Student: The target is endoribonuclease YoeB from Aerococcaceae: MKIHWSRRAVIEREYWKEHNPKVYDKLYQLLGAIKETPYQGLGKREALKFDLSGYWSRRLTRQDRLVYRVTDQAIEVLSCKYHY

The starting nanobody, numbered sequentially along its chain, is: EVQLVESGGGLVQPGGSLRLSCAASGFTFSDALMYWVRQAPGKGLEWVSEIESDGDWIKYADSVEGRFTISRDNAKNTLYLQMNSLRPEDTAVYYCAKLDVGADDGVRAGGSRGQGTLVTVSS

Modelled complex:
């Protein structure tokens, strides 16, 4: 299973590598865990929720989230900085 | 508050084209993942296409790839869906949606949507 990064996600990943290596390490720890058990620890799908995009979030820092989607071929990373 | 207003729906013959628009307000449009979903009569919701804030991340459902084109104009806060080679199975209410990311760990992202615009593809 490969990781596909949006352009935004690449910029944000490199920011973490340069400015906060601990968050960069946590990002890859989360991605590793998602690769092995893609849906472990996630909330139940809401039957009446309107959003069908398939994106999930994981906490990286108090202010930042890893926003991603799992397909048959890849983990697609939309962003890994901000969102709160 | 988030407001999304779809337009451009109508009646069209098979093989025809329509262009849908979505006017957005109440949030920073240029920062948002935007997407289209549709609901055919008597069916559930189906994700159709999405486009990331700077336009480089574009995805389509298999059923529409090659026929539909999503685009956005961040200066006008407007999302578009160009629909070509329309088929009767494309008949649906089409909704513009904005991705909402929750604060909690391990939570599915939600979505804010408009009221929809009806597309009918029929002879």
């Amino acid at each position: 299973m490969k990781i596909h990064w949006s352009r935004r996600a690449v910029i944000e990943r490199e920011y973490w590598k340069e400015h906060n290596p601990k968050v960069y390490d946590k990002l890859y720890q989360l991605l590793g865990a998602i690769k092995e058990t893609p849906y472990q620890g996630l909330g139940k799908r809401e039957a009446l929720k309107f959003d069908l995009s398939g994106y999930w979030s994981r906490r990286l820092t108090r202010q930042d989230r890893l926003v991603y989607r799992v397909t048959d071929q890849a983990i697609e990373v939309l962003s890994c900085k901000y969102h709160y | 508050e988030v407001q999304l207003v779809e337009s451009g729906g109508g009646l069209v013959q098979p093989g025809g084209s329509l262009r849908l628009s979505c006017a957005a307000s109440g949030f920073t449009f240029s920062d948002a993942l935007m997407y289209w979903v549709r609901q055919a009569p008597g069916k559930g919701l189906e994700w159709v296409s999405e486009i990331e804030s700077d336009g480089d991340w574009i995805k389509y459902a298999d059923s529409v790839e090659g026929r539909f084109t999503i685009s956005r104009d961040n200066a006008k806060n407007t999302l578009y869906l160009q629909m070509n080679s329309l088929r009767p199975e494309d008949t649906a209410v089409y909704y513009c949606a904005k991705l909402d990311v929750g604060a909690d760990d391990g939570v599915r992202a939600g979505g804010s949507r408009g009221q929809g615009t009806l597309v009918t593809v029929s002879s």

Tutor: All the structures and binding effects we discuss are computed predictions, with no laboratory measurement behind them.

Student: The first round makes E50F and G102M. Binder E50 packs against and hydrogen-bonds to target Y55 and forms a salt bridge with R69; G102 grazes target S57, R65 and Y84. True or false: the variant binds about as well as the template, our best design so far?

Tutor: False; it is predicted to bind far worse, with no reliable pose. Phenylalanine cannot replace glutamate's polar bonds, which may explain the loss, though G102M could contribute.

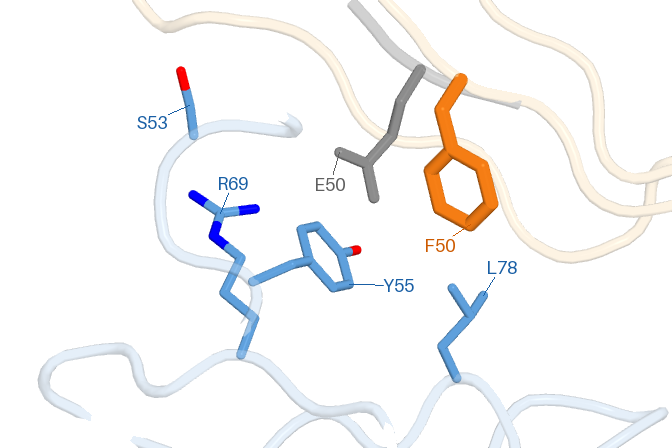
E50F is shown with the old side chain gray, the new one orange, and target S53, Y55, R69 and L78 blue. Each close-up shows one of several predicted models, with close polar atoms joined by dashes; the discussion ignores those that don't recur across predictions.

Student: Next come A103S and A109G. The alanines make backbone hydrogen bonds to target R65 and Y55, and rest against Y84 and Y55, respectively. Is this variant worse than the template?

Tutor: Yes, predicted binding is worse, and its placement is uncertain. Serine adds polarity while glycine removes a methyl group and adds flexibility, so either could loosen the CDR3 loop.

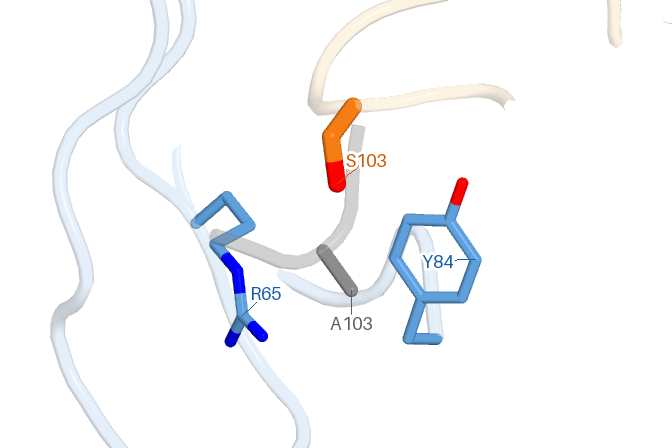
A103S is overlaid on the template's pose beside target R65 and Y84.

Student: Binder W57 lies against target W5, S6, E76 and L78 and hydrogen-bonds to Y55; A97 has no stable target contact. Do W57N and A97Y raise, lower or preserve binding?

Tutor: They lower predicted binding. N57 only brushes target S6, Y97 finds no steady partner, and binder K59 sits near the similarly positive target R69. Losing the broad tryptophan ring is the likely cost.

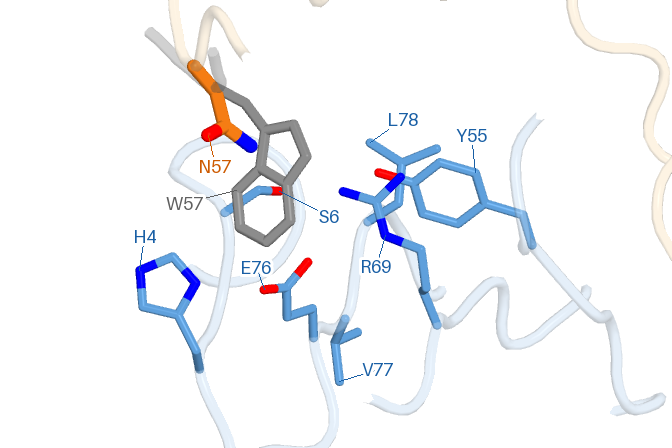
W57N appears with target S6, Y55, R69, E76 and L78.

Student: Take K59L and V101F. Binder K59 forms a salt bridge with target E76, and V101 meets target V67 and H83. I claim binding stays about equal. True or false?

Tutor: False; computed binding is far worse, and no convincing arrangement emerges. Leucine cannot form the salt bridge, and phenylalanine may be too large for valine's place.

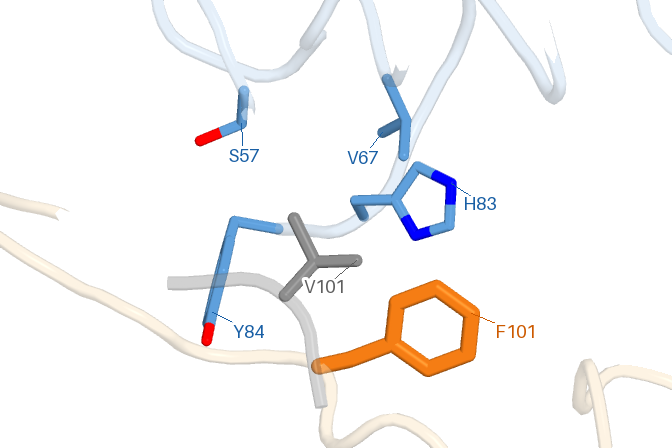
V101F is overlaid on the template's pose near target S57, V67, H83 and Y84.

Student: K59D and A103L change the partner of target E76 and the alanine touching target R65 and Y84. Is this variant worse?

Tutor: Yes, far worse in the prediction, without a dependable pose. Aspartate would put a negative charge near E76, and leucine might crowd Y84.

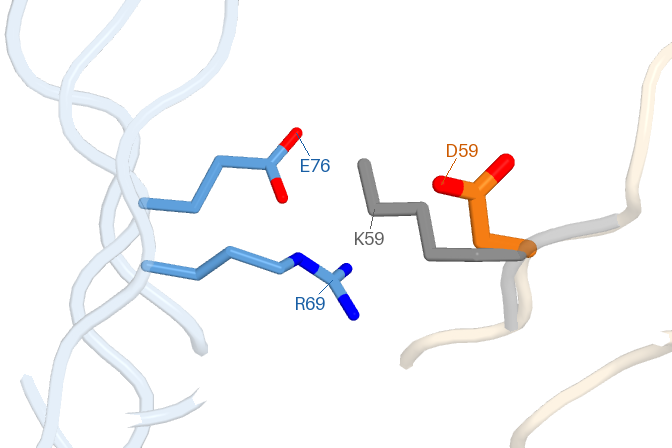
K59D is overlaid on the template's pose beside target R69 and E76.

Student: Now K59G accompanies D105K. Binder K59 pairs with target E76, while D105 lies against target R58 and R59 and hydrogen-bonds to the latter's backbone. Does binding rise, fall or hold?

Tutor: It is predicted to fall sharply, with the contacts unresolved. Glycine gives up a salt bridge, and two arginines would probably repel the new lysine.

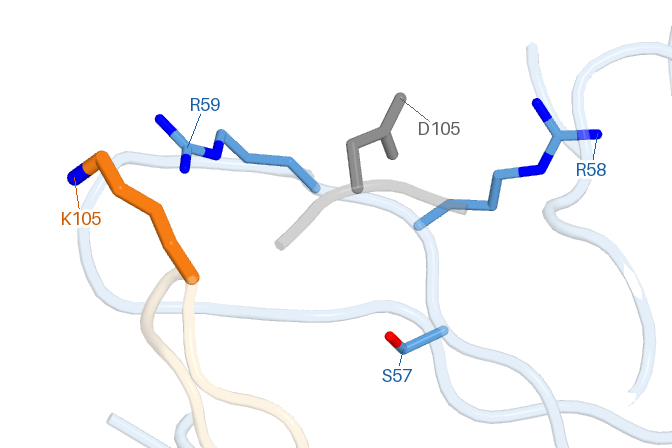
D105K is overlaid on the template's pose near target S57, R58 and R59.

Student: Consider D56Q and G110D. Binder D56 packs against target R7 and pairs with its charge; G110 skims target D51. True or false: variant and template bind about equally?

Tutor: True, about equally in the prediction, so the template stays. Q56 still touches R7, while D110 makes no lasting contact. The salt bridge to R7 appears dispensable here.

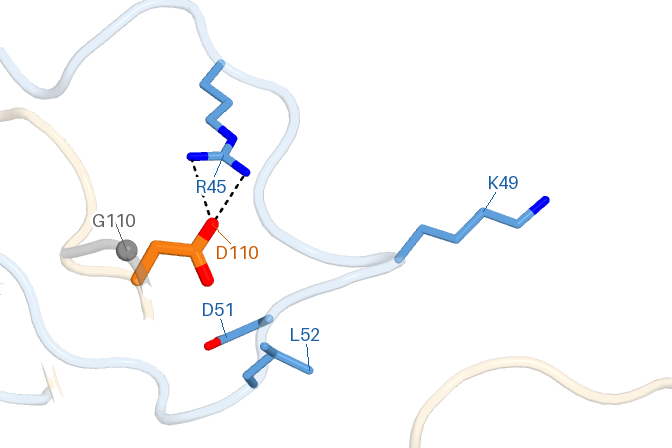
G110D appears with target R45, K49, D51 and L52.

Student: Binder G106 makes backbone-to-backbone hydrogen bonds with target G43 and S57, and G110 lightly touches target D51. Is a variant with G106S and G110K worse?

Tutor: Yes, modelled binding is far worse, with no trustworthy pose. That close backbone pairing may require glycine's small size and unusual backbone angles, although the lysine could also hurt.

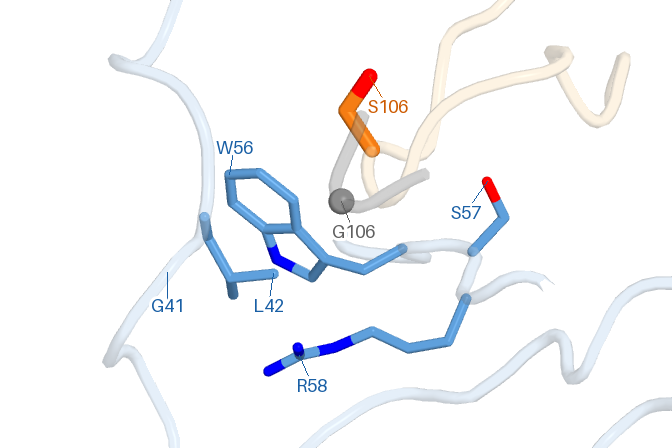
G106S is overlaid on the template's pose near target L42, W56, S57 and R58.

Student: Binder E52 rests against target R8 and L78, and D104 just reaches target S57. Do E52F and D104E raise, lower or preserve binding?

Tutor: They raise predicted binding, and both enter the template. F52 contacts target S6, R8 and L78, E104 still only grazes S57, and binder D31 gains a salt bridge with R8. An aromatic ring plausibly suits leucine and arginine's hydrocarbon stem, though neither substitution is tested alone.

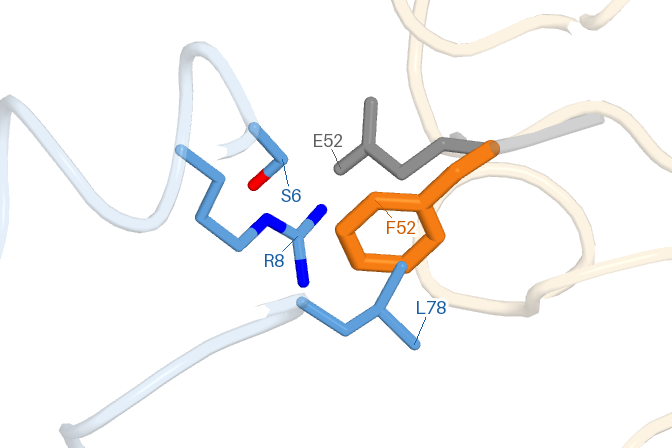
E52F appears with target S6, R8 and L78.

Student: Next are L33F and L99K. Both leucines contact target Y55, and L33 also meets target L78. True or false: binding stays about the same?

Tutor: False; it is predicted to be far worse, and the binder has no well-defined position. A bulkier ring or a buried charge could disrupt the nonpolar packing around Y55.

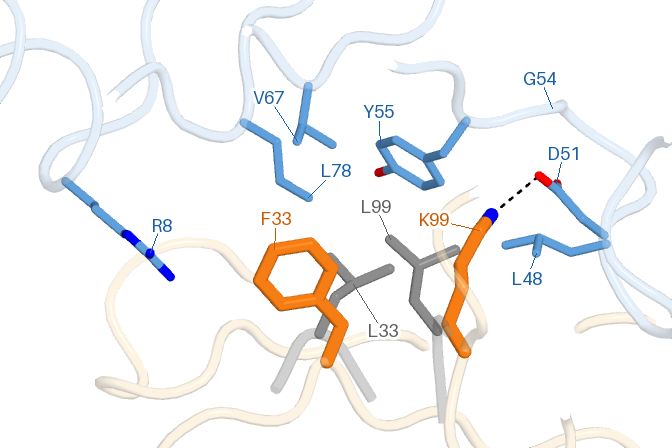
L99K and L33F appear with target residues including Y55, V67 and L78.

Student: In the template, A103 makes a backbone hydrogen bond to target R65, and G111 brushes target L48 and D51. Is a variant with A103P and G111S worse?

Tutor: No, it is predicted to be better, and becomes the template. P103 keeps the R65 bond and lies against target Y84, while S111 settles against D51. Both substitutions restrict the backbone and may steady the loop, but their contributions cannot be separated.

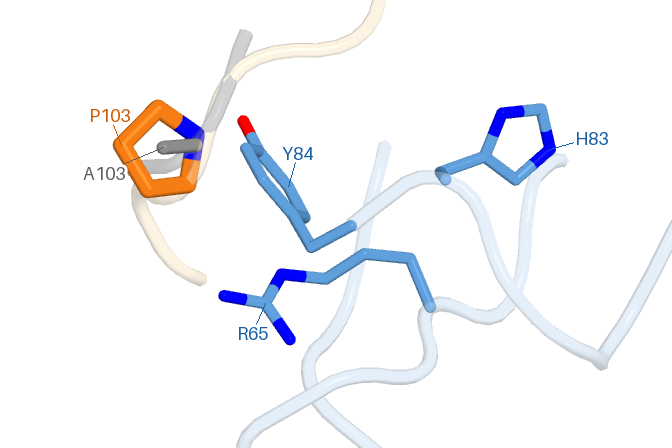
A103P appears with target R65, H83 and Y84.

Student: Binder L33 contacts target Y55 and L78, and R108 lies along target R45 and W56. Do L33Y and R108Y raise, lower or preserve binding?

Tutor: They greatly lower computed binding. Y33 keeps only L78, and Y108 touches target D51 and W56. Binder D31 and D56 lose their bonds to target R8 and R7. Together with L33F, this suggests that rings fit position 33 poorly.

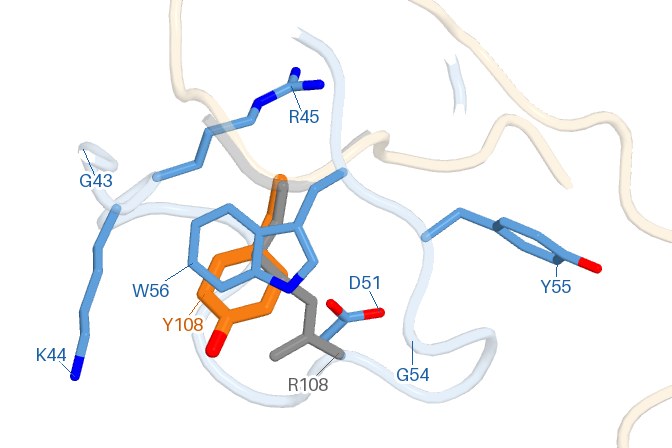
R108Y appears with target residues including R45, D51 and W56.

Student: Take Y35R and G102M. Binder Y35 rests on target S53, and the G102 backbone now hydrogen-bonds to target Y84. My claim is roughly equal binding. True or false?

Tutor: False; predicted binding is far worse. R35 hydrogen-bonds to the target backbone at L52 and S53 and contacts S53 and Y55, but approaches R69. M102 keeps its bond, while binder V101 leaves target R65. Repulsion from R69 may outweigh the gains, or methionine may disturb the loop.

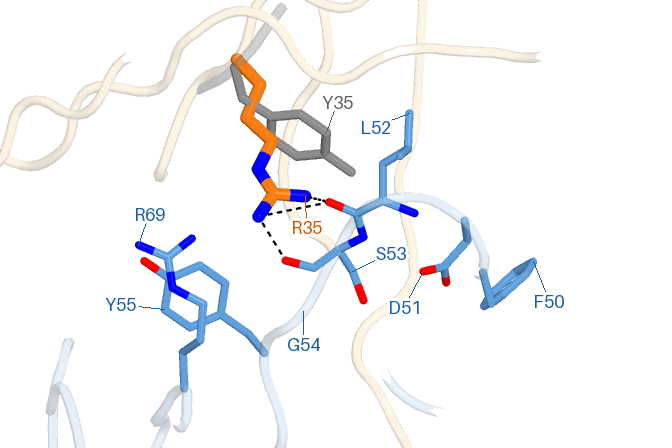
Y35R appears with target residues including L52, S53, Y55 and R69.

Student: Binder Y35 touches target S53, while D56 contacts target R7 and hydrogen-bonds to its backbone. Is a variant with Y35G and D56S worse?

Tutor: Yes, far worse as modelled. G35 has no stable contact, S56 touches R7 without the bond, and binder V101 and P103 lose their packing with target R65 and Y84. Since position 56 tolerates glutamine, removing the tyrosine seems the likelier cause.

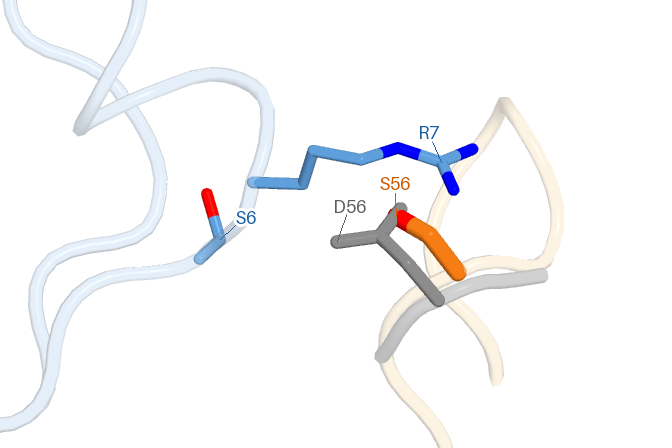
D56S appears with target S6 and R7.

Student: The binder's G102 backbone bonds to target Y84, and S111 sits against target D51. With G102Q and S111K, does binding rise, fall or hold?

Tutor: It falls in the prediction, and the pose shifts. Q102 scarcely reaches Y84, and K111 has no steady partner. Binder V101 and P103 lose packing with target R65 and Y84, and D105 loses its bond to target R59. The longer side chains may displace CDR3.

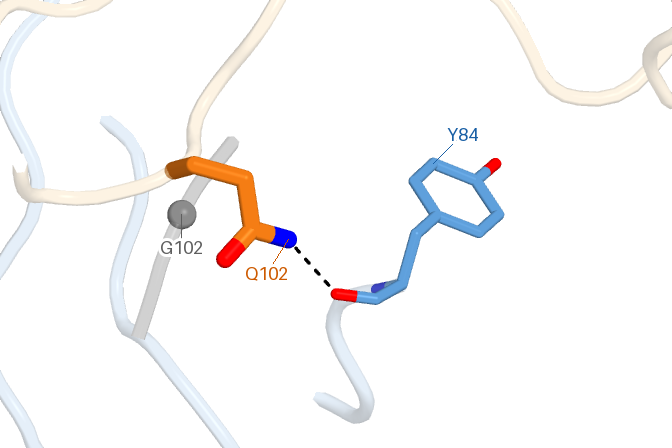
G102Q appears with target Y84.

Student: Now S30D and W57L. Binder S30 grazes target R8; W57 covers target W5, S6, E76 and L78 and bonds to Y55. True or false: binding is about equal?

Tutor: False; it is expected to be far worse. D30 makes no lasting contact, and L57 keeps only S6. Binder L45 and E50 lose packing with target L52 and Y55, and K59 nears target R69. Hydrophobicity alone apparently cannot replace tryptophan's breadth and hydrogen bond.

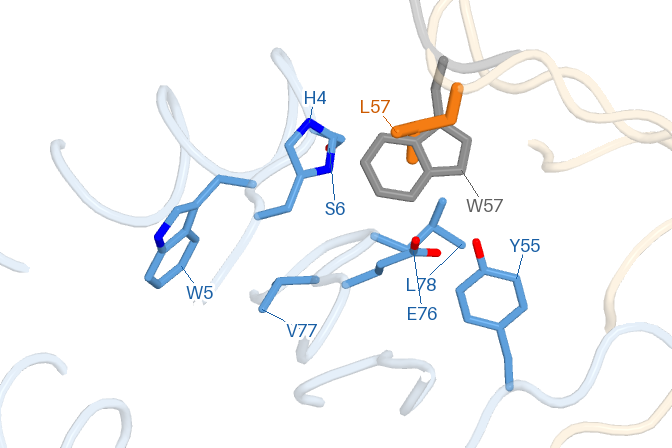
W57L appears with target W5, S6, Y55, E76 and L78.

Student: Binder V101 packs against target R65, V67 and H83, and both it and G102 make backbone bonds to target Y84. Is a variant with V101H and G102Y worse?

Tutor: Yes, computed binding is worse. H101 retains only V67, and Y102 merely skims target S57, R65 and Y84. Binder R108 gains contact with target L48, but E50 loses packing with target Y55 and V107 its backbone bond with S57. This stretch probably lacks room for the rings.

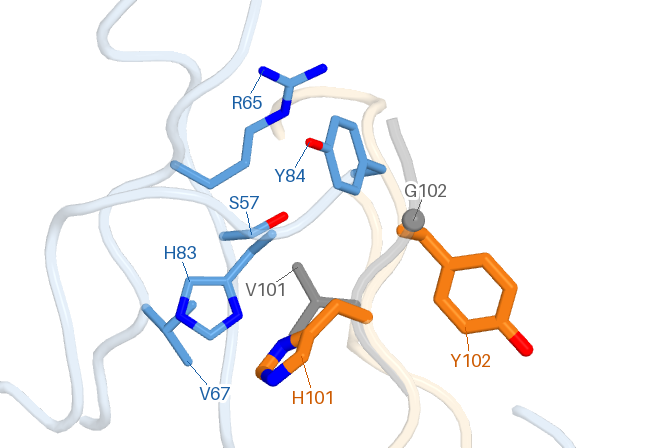
V101H and G102Y appear with target S57, R65, V67, H83 and Y84.

Student: Binder A109 rests against target Y55 and pairs with its backbone, and S111 contacts target D51. Do A109E and S111R raise, lower or preserve binding?

Tutor: They lower predicted binding. E109 only brushes target F50, and R111 finds no stable contact. Binder D105 loses packing with target R59, and V107 its bond with target S57. Long, charged side chains may pry the backbones apart.

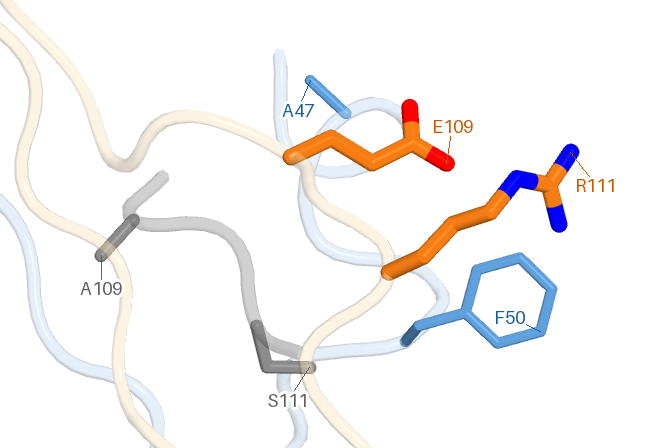
A109E and S111R appear near target A47 and F50, with the old binder overlaid on the new pose.

Student: Consider D31I and G110Y. Binder D31 forms a salt bridge with target R8, and G110 grazes target D51. True or false: variant and template bind about equally?

Tutor: False; the variant is predicted to bind worse. I31 packs against R8, Y110 meets target R45 and K49, and binder Y35, E104 and S111 gain hydrogen bonds to target L52, S57 and F50. However, the salt bridge goes, as does the packing of binder V101 and P103 with target R65 and Y84. Those losses may matter more, but the contacts alone do not settle it.

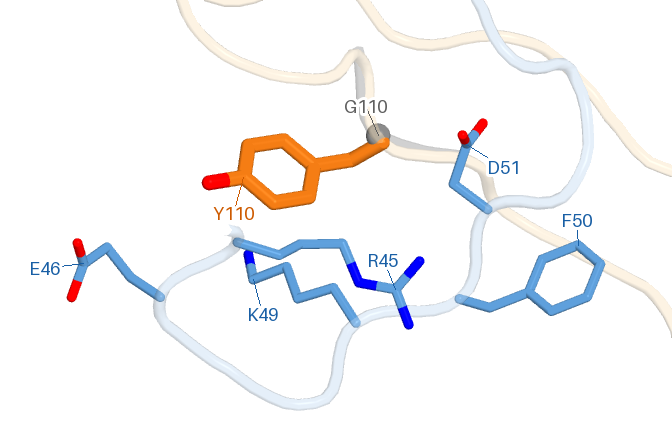
G110Y appears with target R45, E46, K49, F50 and D51.

Student: Which design is best overall?

Tutor: The one carrying E52F, A103P, D104E and G111S: EVQLVESGGGLVQPGGSLRLSCAASGFTFSDALMYWVRQAPGKGLEWVSEIFSDGDWIKYADSVEGRFTISRDNAKNTLYLQMNSLRPEDTAVYYCAKLDVGPEDGVRAGSSRGQGTLVTVSS

It is predicted to bind far better than the start, with moderate confidence in the modelled interface.

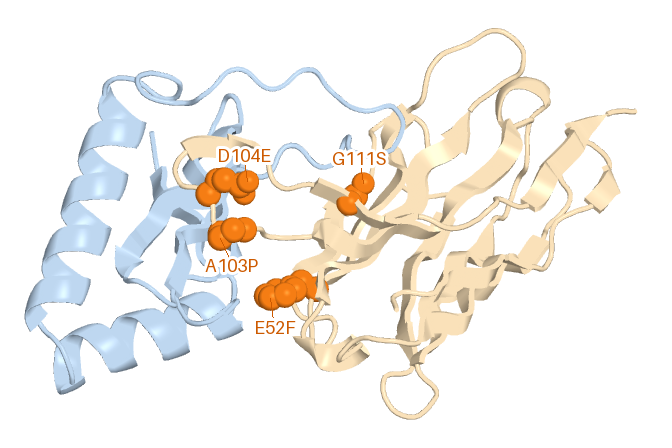
The final complex shows the target in pale blue, the binder in pale orange, and side chains that differ from the start as orange spheres.

Student: What does this target want from a binder?

Tutor: The substitutions come in pairs, so single-position lessons are inferences. Around target Y55 and L78, the predictions favor tryptophan at binder position 57, leucines at 33 and 99, and phenylalanine at 52, with tyrosine at 35 against target S53. Binder V37, L45 and W47 cover target L52, though their importance is untested. Complementary charges also seem favored: binder D31, E50, K59 and D105 pair with target R8, R69, E76 and R58, respectively.

In CDR3, the predictions favor close backbone pairing of binder G106, V107 and A109 with target G43, S57 and Y55. They also favor compact V101, G102 and P103 beside target R65 and Y84, and a small serine at binder position 111. They argue against shrinking binder Y35 or W57, putting rings at 33 or 101, adding bulk at 102 or 106, placing long charged side chains at 109 or 111, and bringing positive charge up to the target's arginines.